The target is ATPase P from Bacillota.

Target sequence: MIEINIPGREDLKIENVVFDYNGTVAVDGVMNVKVKEMIKELSEYLNVYIITADTYGNVRSQCEGLPVKVETFSKGNATFYKKQFVEKIGAKFTMSVGNGLNDVEMFKVSALSVVVIEEEGCASEAIMHSNITVKNIKDVFNMIMKKARIKATLRD

Starting nanobody (VHH), numbered sequentially along the chain: QVQLVESGGGLVQTGGSLRLSCAASGRTESIKSVGWFRQAPGKEREFVSSIDLVLGIKFYANSVKGRFTISRDNAKNTVYLQMNSLKAEDTAVYYCAANTNSDSVSSYAEEYDYWGQGTQVTVSS

Backbone model:
């Protein structure tokens, strides 16, 4: 758990992080070694979830040996399923990370939301409904682990 | 030069509570973060909790979240670890450690350049 005291704001107690898979932690279905190492460090503090619509075997194969929980859902209303999952695990204690329109509703309910641009880009509406925008996935990990960045980014 | 002294260890029954103290002396203004680590017999040293002294950001291992609380008293240059709902697996020597070199928070013991001697915590069933 990570506890952040922000002057003039409600204290954040983050217990969970939810990553969207493709375009967020993976490029072309592959999670690189650096991302895997950063997930291992982050799992010392947080419950790490990876959420994905399909290709169940591929995601689980890529996550083998990682301290993560893979959540899958049927194709259809991904926006709704992502929001429901964040609410189920405790939206007030959850940081969500994604890049697409189908992440917007989970961003709105999460205690902290981060949109990642990466190579694929991100939806403009996802930016509008996120707390933080970063260029690439490594910046999510660095912002958490380099303690001054998250507090400075969220200050008034 | 920084010196760290742990206190507050002891014998306690399962479900009990202890409060560990880490008192810092010397060049305490150079300390950027304080971490608690523990080592059980025959096991490697593991991360328990840390606090950033500049921003007050607190970090907890998953195994202790909701049971342990890290805090500080700047007037006394002391960091505390309040340990509640203690379990047999919490039995270990507890070490406090200070980082003076890096702004990064870490669960890695090698990021900490000053260490206390440790205090024994024993949880009996």
């Amino acid at each position: 758990m990570i506890e952040i005291n922000i002057p003039g704001r409600e204290d954040l107690k983050i217990e969970n992080v939810v990553f969207d898979y493709n375009g967020t932690v993976a490029v072309d279905g592959v999670m690189n070694v650096k991302v895997k190492e950063m997930i291992k460090e982050l799992s010392e503090y947080l419950n790490v979830y990876i959420i994905t619509a399909d290709t169940y075997g591929n995601v689980r194969s890529q996550c083998e040996g990682l301290p993560v929980k893979v959540e899958t859902f049927s194709k259809g209303n991904a926006t709704f399923y992502k929001k429901q999952f964040v609410e189920k695990i405790g939206a007030k204690f959850t940081m969500s990370v994604g890049n697409g329109l189908n992440d917007v509703e989970m961003f709105k309910v999460s205690a902290l939301s981060v949109v990642v641009i990466e190579e694929e880009g991100c939806a403009s509406e996802a930016i509008m409904h996120s707390n933080i925008t970063v260029k690439n996935i490594k910046d999510v990990f660095n912002m958490i682990m380099k303690k001054a960045r998250i507090k400075a980014t969220l200050r008034d | 030069q920084v010196q760290l002294v742990e206190s507050g260890g002891g014998l306690v029954q399962t479900g009990g509570s202890l409060r560990l103290s880490c008192a810092a002396s010397g060049r305490t203004e150079s300390i950027k973060s304080v971490g608690w680590f523990r080592q059980a017999p025959g096991k490697e040293r593991e991360f328990v909790s840390s606090i950033d002294l500049v921003l007050g950001i607190k970090f907890y291992a998953n195994s202790v979240k909701g049971r342990f609380t890290i805090s500080r008293d700047n007037a006394k240059n002391t960091v505390y670890l309040q340990m509640n709902s203690l379990k047999a697996e919490d039995t270990a020597v507890y070490y406090c450690a200070a980082n003076t070199n890096s702004d990064s928070v870490s669960s890695y013991a090698e990021e900490y350049d000053y260490w206390g001697q440790g205090t024994q915590v024993t949880v009996s069933s």

None of these binders has been made or tested, and all structures and binding effects are computed predictions.

## Step 1: D52S

Binder D52, in CDR2, lies against target K147 and forms a salt bridge with it. The predicted binding change for D52S is a large decrease. The variant cannot be placed reliably on the target, so contacts offer no explanation; serine may be too short to support this part of the loop.

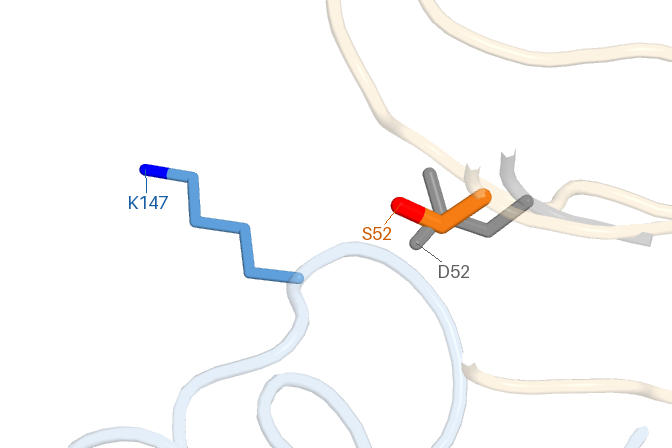
D52S beside target K147, with the old side chain gray, the new one orange and target residues blue. In every panel, a dashed line is a polar contact in that particular model; the text counts only contacts that most of the models share.

## Step 2: S107R

In CDR3, S107 hydrogen-bonds to target E41, rests against E44 and Y45, and bonds to Y45 through its backbone. Variant S107R has much lower predicted affinity than the parent sequence. Arginine gains a salt bridge with E41, but binder N62 loses its hydrogen bond to the backbone of target L46. The long side chain probably disturbs a close fit against the helix.

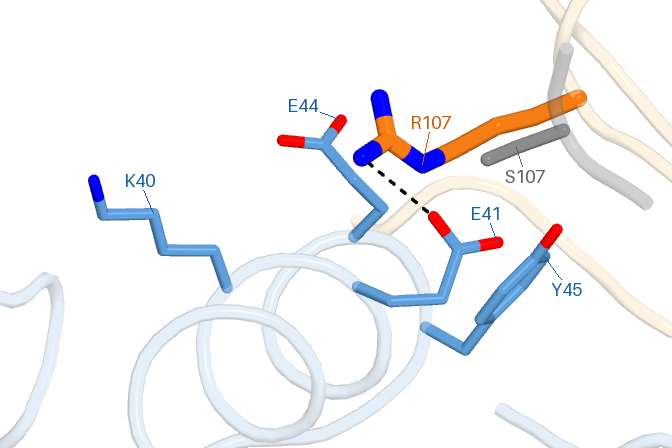
S107R with target K40, E41, E44 and Y45.

## Step 3: S107G

This replacement removes the serine side chain that meets target E41, E44 and Y45. With S107G, binding is expected to be far poorer. Only the backbone hydrogen bond to Y45 survives, suggesting that the site needs both serine's small size and its hydroxyl.

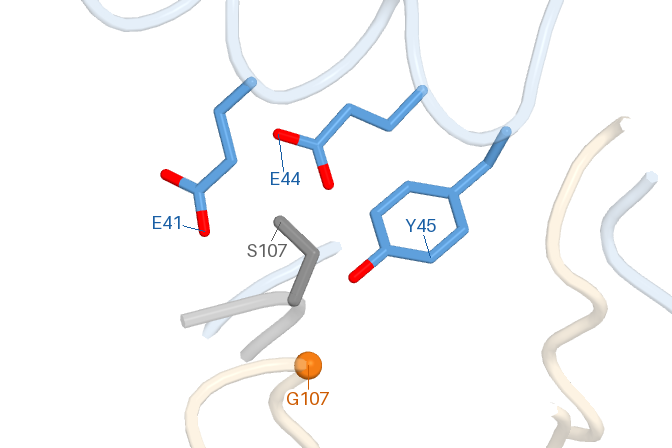
S107G with target E41, E44 and Y45.

## Step 4: I57K

CDR2 residue I57 leans on target K147. The computed effect of I57K is a large decrease in binding. No dependable pose emerges, though exchanging a hydrophobic group for a positive charge beside a lysine is plausibly unfavorable.

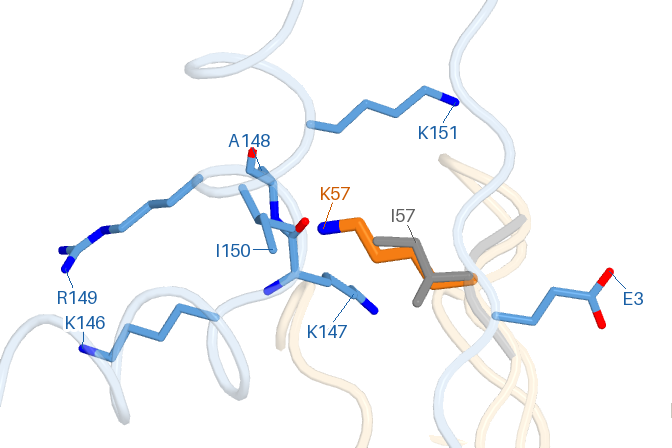
I57K laid onto the earlier design's pose, with target E3 and K146 through K151.

## Step 5: I57G

The isoleucine touching target K147 now becomes glycine. This variant has lower predicted affinity than the parent sequence. G57 only grazes target E3, while binder F59 picks up contact with K147. That apparently does not compensate for the missing hydrophobic bulk.

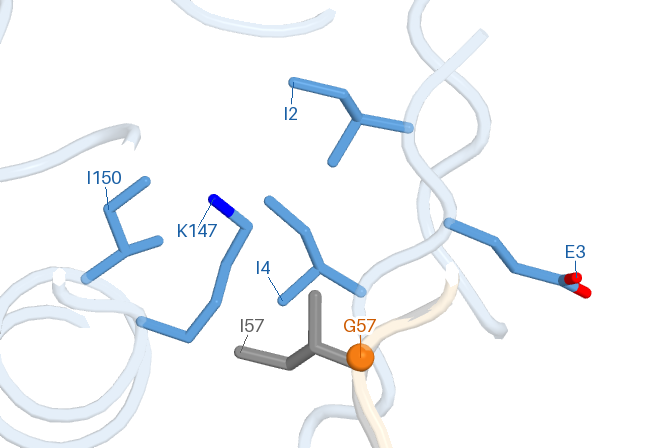
I57G with target I2, E3, I4, K147 and I150.

## Step 6: Y108S

Y108, in CDR3, lies against target E41 and hydrogen-bonds to it. If Y108S is made, binding is expected to be comparable. Serine keeps no consistent target contact, so the tyrosine's interactions seem to contribute little.

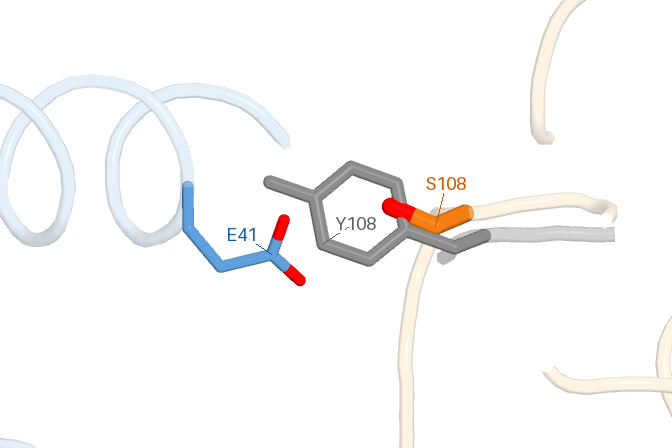
Y108S with target E41.

## Step 7: G56S

G56, in CDR2, just brushes target N5. The predicted binding change for G56S is negligible. Serine skims target E3 and N5, binder F59 gains contact with K147, and binder S107 adds a hydrogen bond to Y45. Position 56 itself appears peripheral.

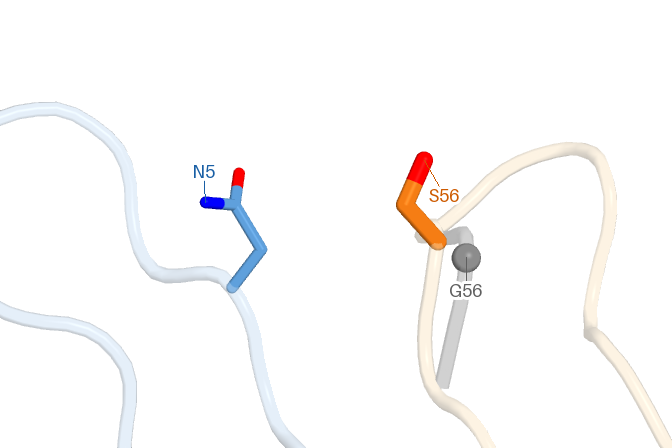
G56S with target N5.

## Step 8: K58H

CDR2 residue K58 pairs backbone to backbone with E3 on a target strand and also lies alongside it. Variant K58H shows lower modelled affinity than the parent sequence. Histidine keeps the backbone pairing and trades the close contact for another hydrogen bond to E3. A long, positive lysine may suit the acidic neighbor better.

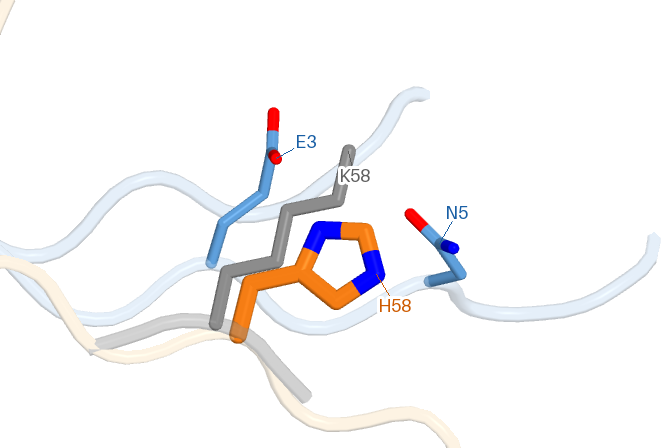
K58H with target E3 and N5.

## Step 9: D52E+G56D

Both replacements fall in CDR2, where D52 forms a salt bridge with target K147 and G56 sits lightly by N5. With the pair, binding is predicted to be comparable. E52 has no lasting target contact, D56 brushes E3 and N5, and binder D103 gains contact with K146. The salt bridge looks dispensable, although the replacements could offset each other.

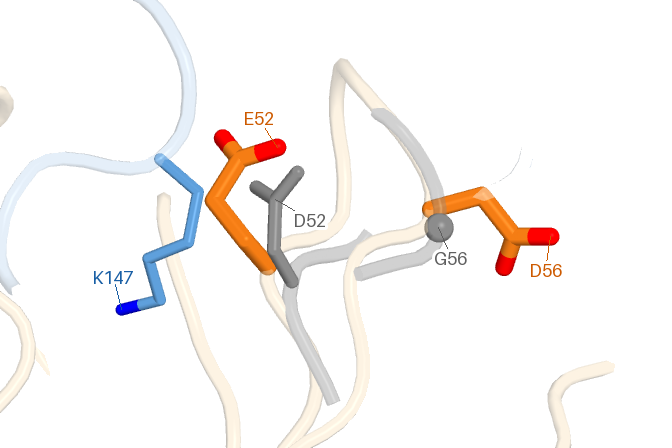
D52E+G56D with target K147.

## Step 10: K58Y+S104F

Binder K58 pairs with target E3, while S104 in CDR3 only skirts M145, K146 and K147. The predicted change for K58Y+S104F is a decrease in binding. Y58 retains the E3 contacts, F104 meets K146, and binder F59 reaches K147. Losing the lysine's charge could explain the drop, but neither replacement is isolated.

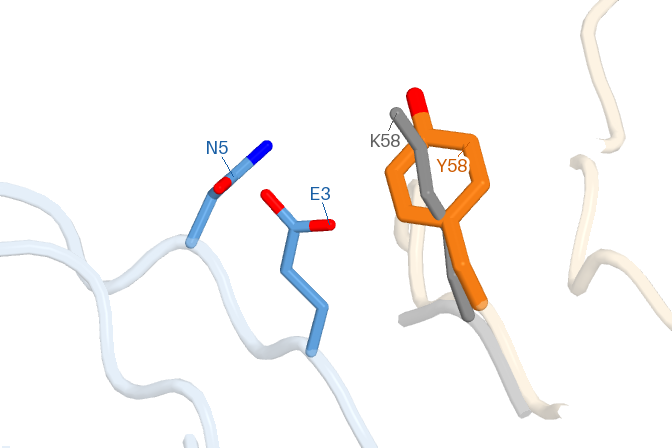
K58Y with target E3 and N5.

## Step 11: K58I+S107Y

This step alters the binder residue paired with target E3 and the serine nestled against E41, E44 and Y45. The variant's computed affinity is far below that of the parent sequence. Its pose is too uncertain to interpret. Crowding at 107 and loss of charge at 58 would both agree with earlier steps.

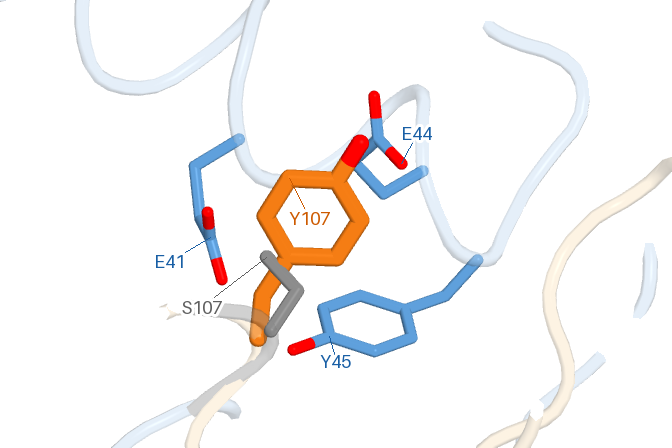
S107Y laid onto the earlier design's pose, with target E41, E44 and Y45.

## Step 12: G56Y

The CDR2 glycine near target N5 becomes a large aromatic residue. With G56Y, binding is expected to be about the same. Tyrosine makes only glancing contact with target E3 and N5, which suggests that side chains here point away from the interface.

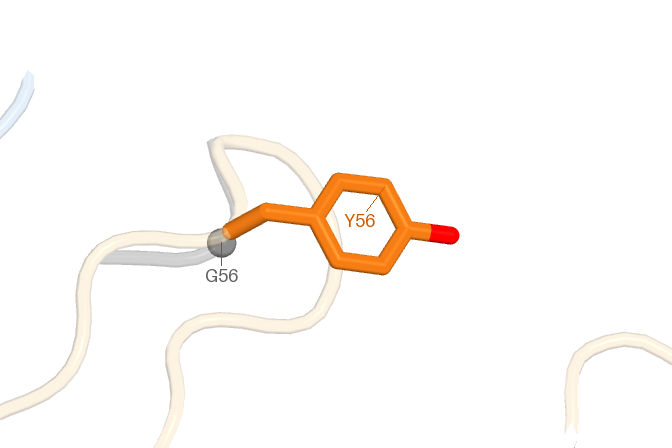
G56Y, with no target residue close enough to be drawn.

## Step 13: D103I+S104Y

In CDR3, the backbone of D103 hydrogen-bonds to target K147, and S104 lies at the fringe of M145 through K147. The modelled effect of D103I+S104Y is a decrease in binding. I103 keeps the backbone bond, while Y104 presses against M145 and K146 and hydrogen-bonds to the latter. Removing an acid near these lysines, or adding bulk at 104, may outweigh the new contacts.

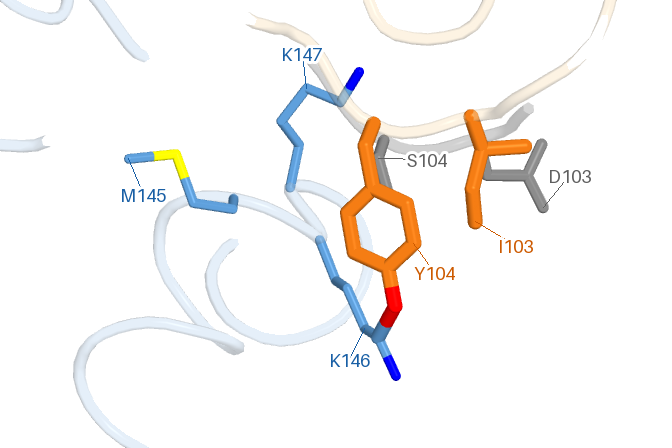
D103I+S104Y with target M145, K146 and K147.

## Step 14: L55D+Y108R

CDR2 residue L55 touches target A148 and K151, with a backbone hydrogen bond to K151; binder Y108 hydrogen-bonds to target E41. Variant L55D+Y108R has higher predicted affinity and becomes the parent sequence.

D55 keeps the K151 contacts, and R108 forms a salt bridge with E41. Binder D103 also gains a salt bridge with K146, and F59 meets K147. Each replacement puts a complementary charge beside a charged target patch, a plausible reason for the gain, but their shares cannot be separated.

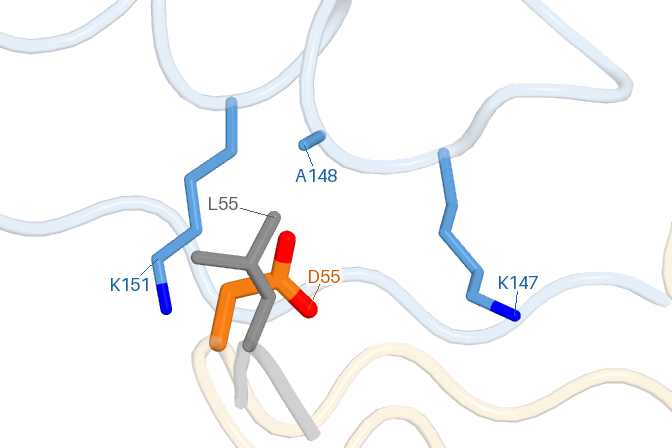
L55D with target K147, A148 and K151.

## Step 15: D103E

In the new parent sequence, D103 touches target K146 and forms salt bridges with K146 and R149. If D103E is made, binding is predicted to be comparable, and the parent sequence is kept. Glutamate retains only the R149 bridge, so a negative charge may matter more than its exact partners.

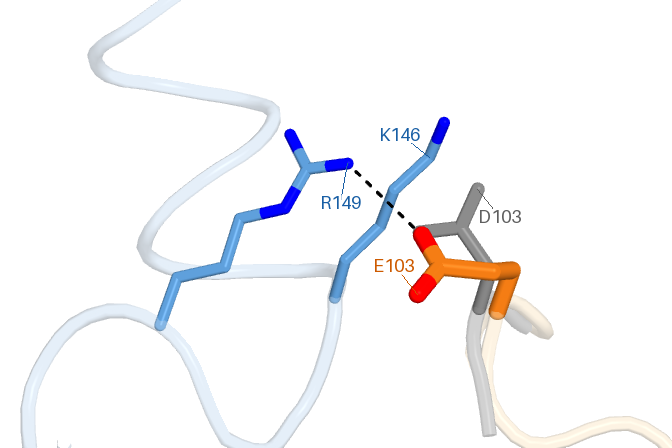
D103E with target K146 and R149.

## Step 16: D52N

Binder D52 now rests against target K147 without a salt bridge. The predicted binding change for D52N is an increase, and the replacement is carried forward.

Asparagine only brushes K147. Binder D55 gains a hydrogen bond to the backbone of target A148, while binder F59 meets target M145 and V105 pairs with its backbone. Meanwhile, binder I57 and F59 leave K147, and D55 loosens against K151. Keeping aspartate's shape without its charge may let CDR2 settle better, particularly with D55 now nearby.

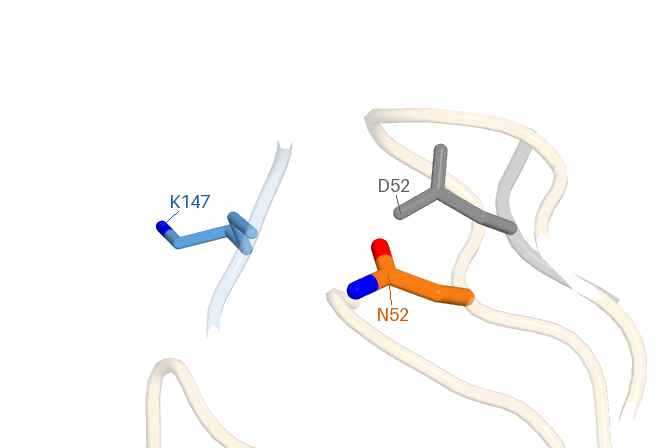
D52N with target K147.

## Step 17: K32Y+S102E

CDR1 residue K32 sits near the like charge of target K147, and S102 in CDR3 has no regular target contact. Variant K32Y+S102E has lower predicted affinity than the parent sequence. Y32 merely grazes K147, and E102 finds no partner. Binder N62, S106 and S107 gain contacts around target Y45 and L46, but backbone hydrogen bonds from binder V105 to M145 and S107 to E41 disappear. A shift in CDR3 may cost more than relieving the repulsion gains.

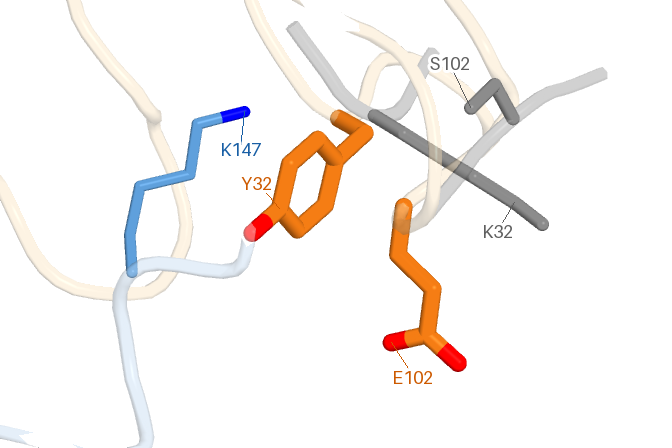
K32Y+S102E with target K147.

## Step 18: S104T+V105F

In CDR3, S104 lightly touches target M145 and K146, and V105 pairs with the M145 backbone. With S104T+V105F, binding is expected to be far poorer. T104 lies against M145 and K146, and F105 keeps the pairing while contacting Y45 and M145. However, binder F47 loses target Y45, F59 loses M145, and S107 bonds to E44 in place of E41. The added bulk probably displaces existing contacts, though neither replacement is tested alone.

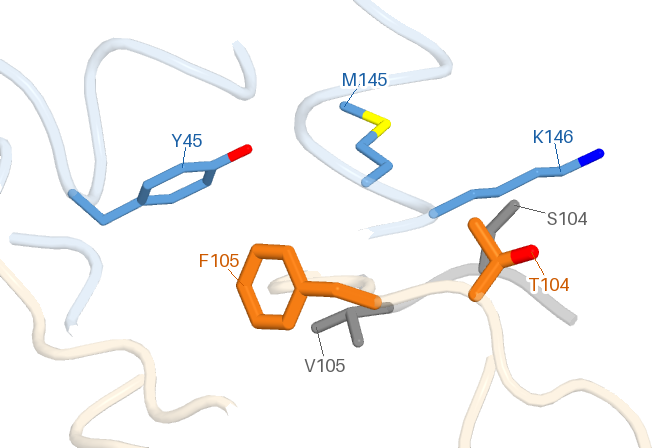
S104T+V105F with target Y45, M145 and K146.

## What this target wants

The best design is the step 16 variant, carrying D52N+L55D+Y108R. It has a confidently modelled interface and is predicted to bind far better than the starting nanobody.

Final sequence: QVQLVESGGGLVQTGGSLRLSCAASGRTESIKSVGWFRQAPGKEREFVSSINLVDGIKFYANSVKGRFTISRDNAKNTVYLQMNSLKAEDTAVYYCAANTNSDSVSSRAEEYDYWGQGTQVTVSS

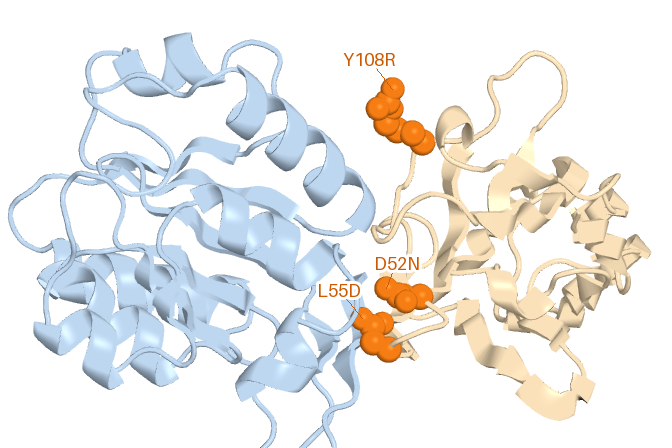
The final complex, with the target pale blue, the binder pale orange and side chains that differ from the start shown as orange spheres.

The predictions favor preserving a network of backbone hydrogen bonds: binder K58 and Y60 with target E3 and M1, N62 with S43 and E44, and D103 and V105 with K147 and M145. Binder F47 and F59 cover target Y45, with F59 also reaching I2, I144 and M145, and binder K65 forms a salt bridge with target E15. F47, F59, Y60, N62 and K65 are never varied, so their importance is inferred from contacts.

Among the binder positions explored, the predictions favor small, polar serine at 107, hydrophobic isoleucine at 57, lysine at 58 and asparagine at 52. Either acid suits 103. Aspartate at 55 and arginine at 108 are favored as a pair, although R108 keeps no steady target contact in the final model. Position 56 is tolerant, and 108 also accepts serine.

The predictions argue against resizing S107, putting a positive charge or glycine at 57, and shrinking 52 to serine. Larger residues at 104 and 105 also fare poorly, though only in combinations. On this surface, extra contacts appear to be worth little if they disturb the existing fit.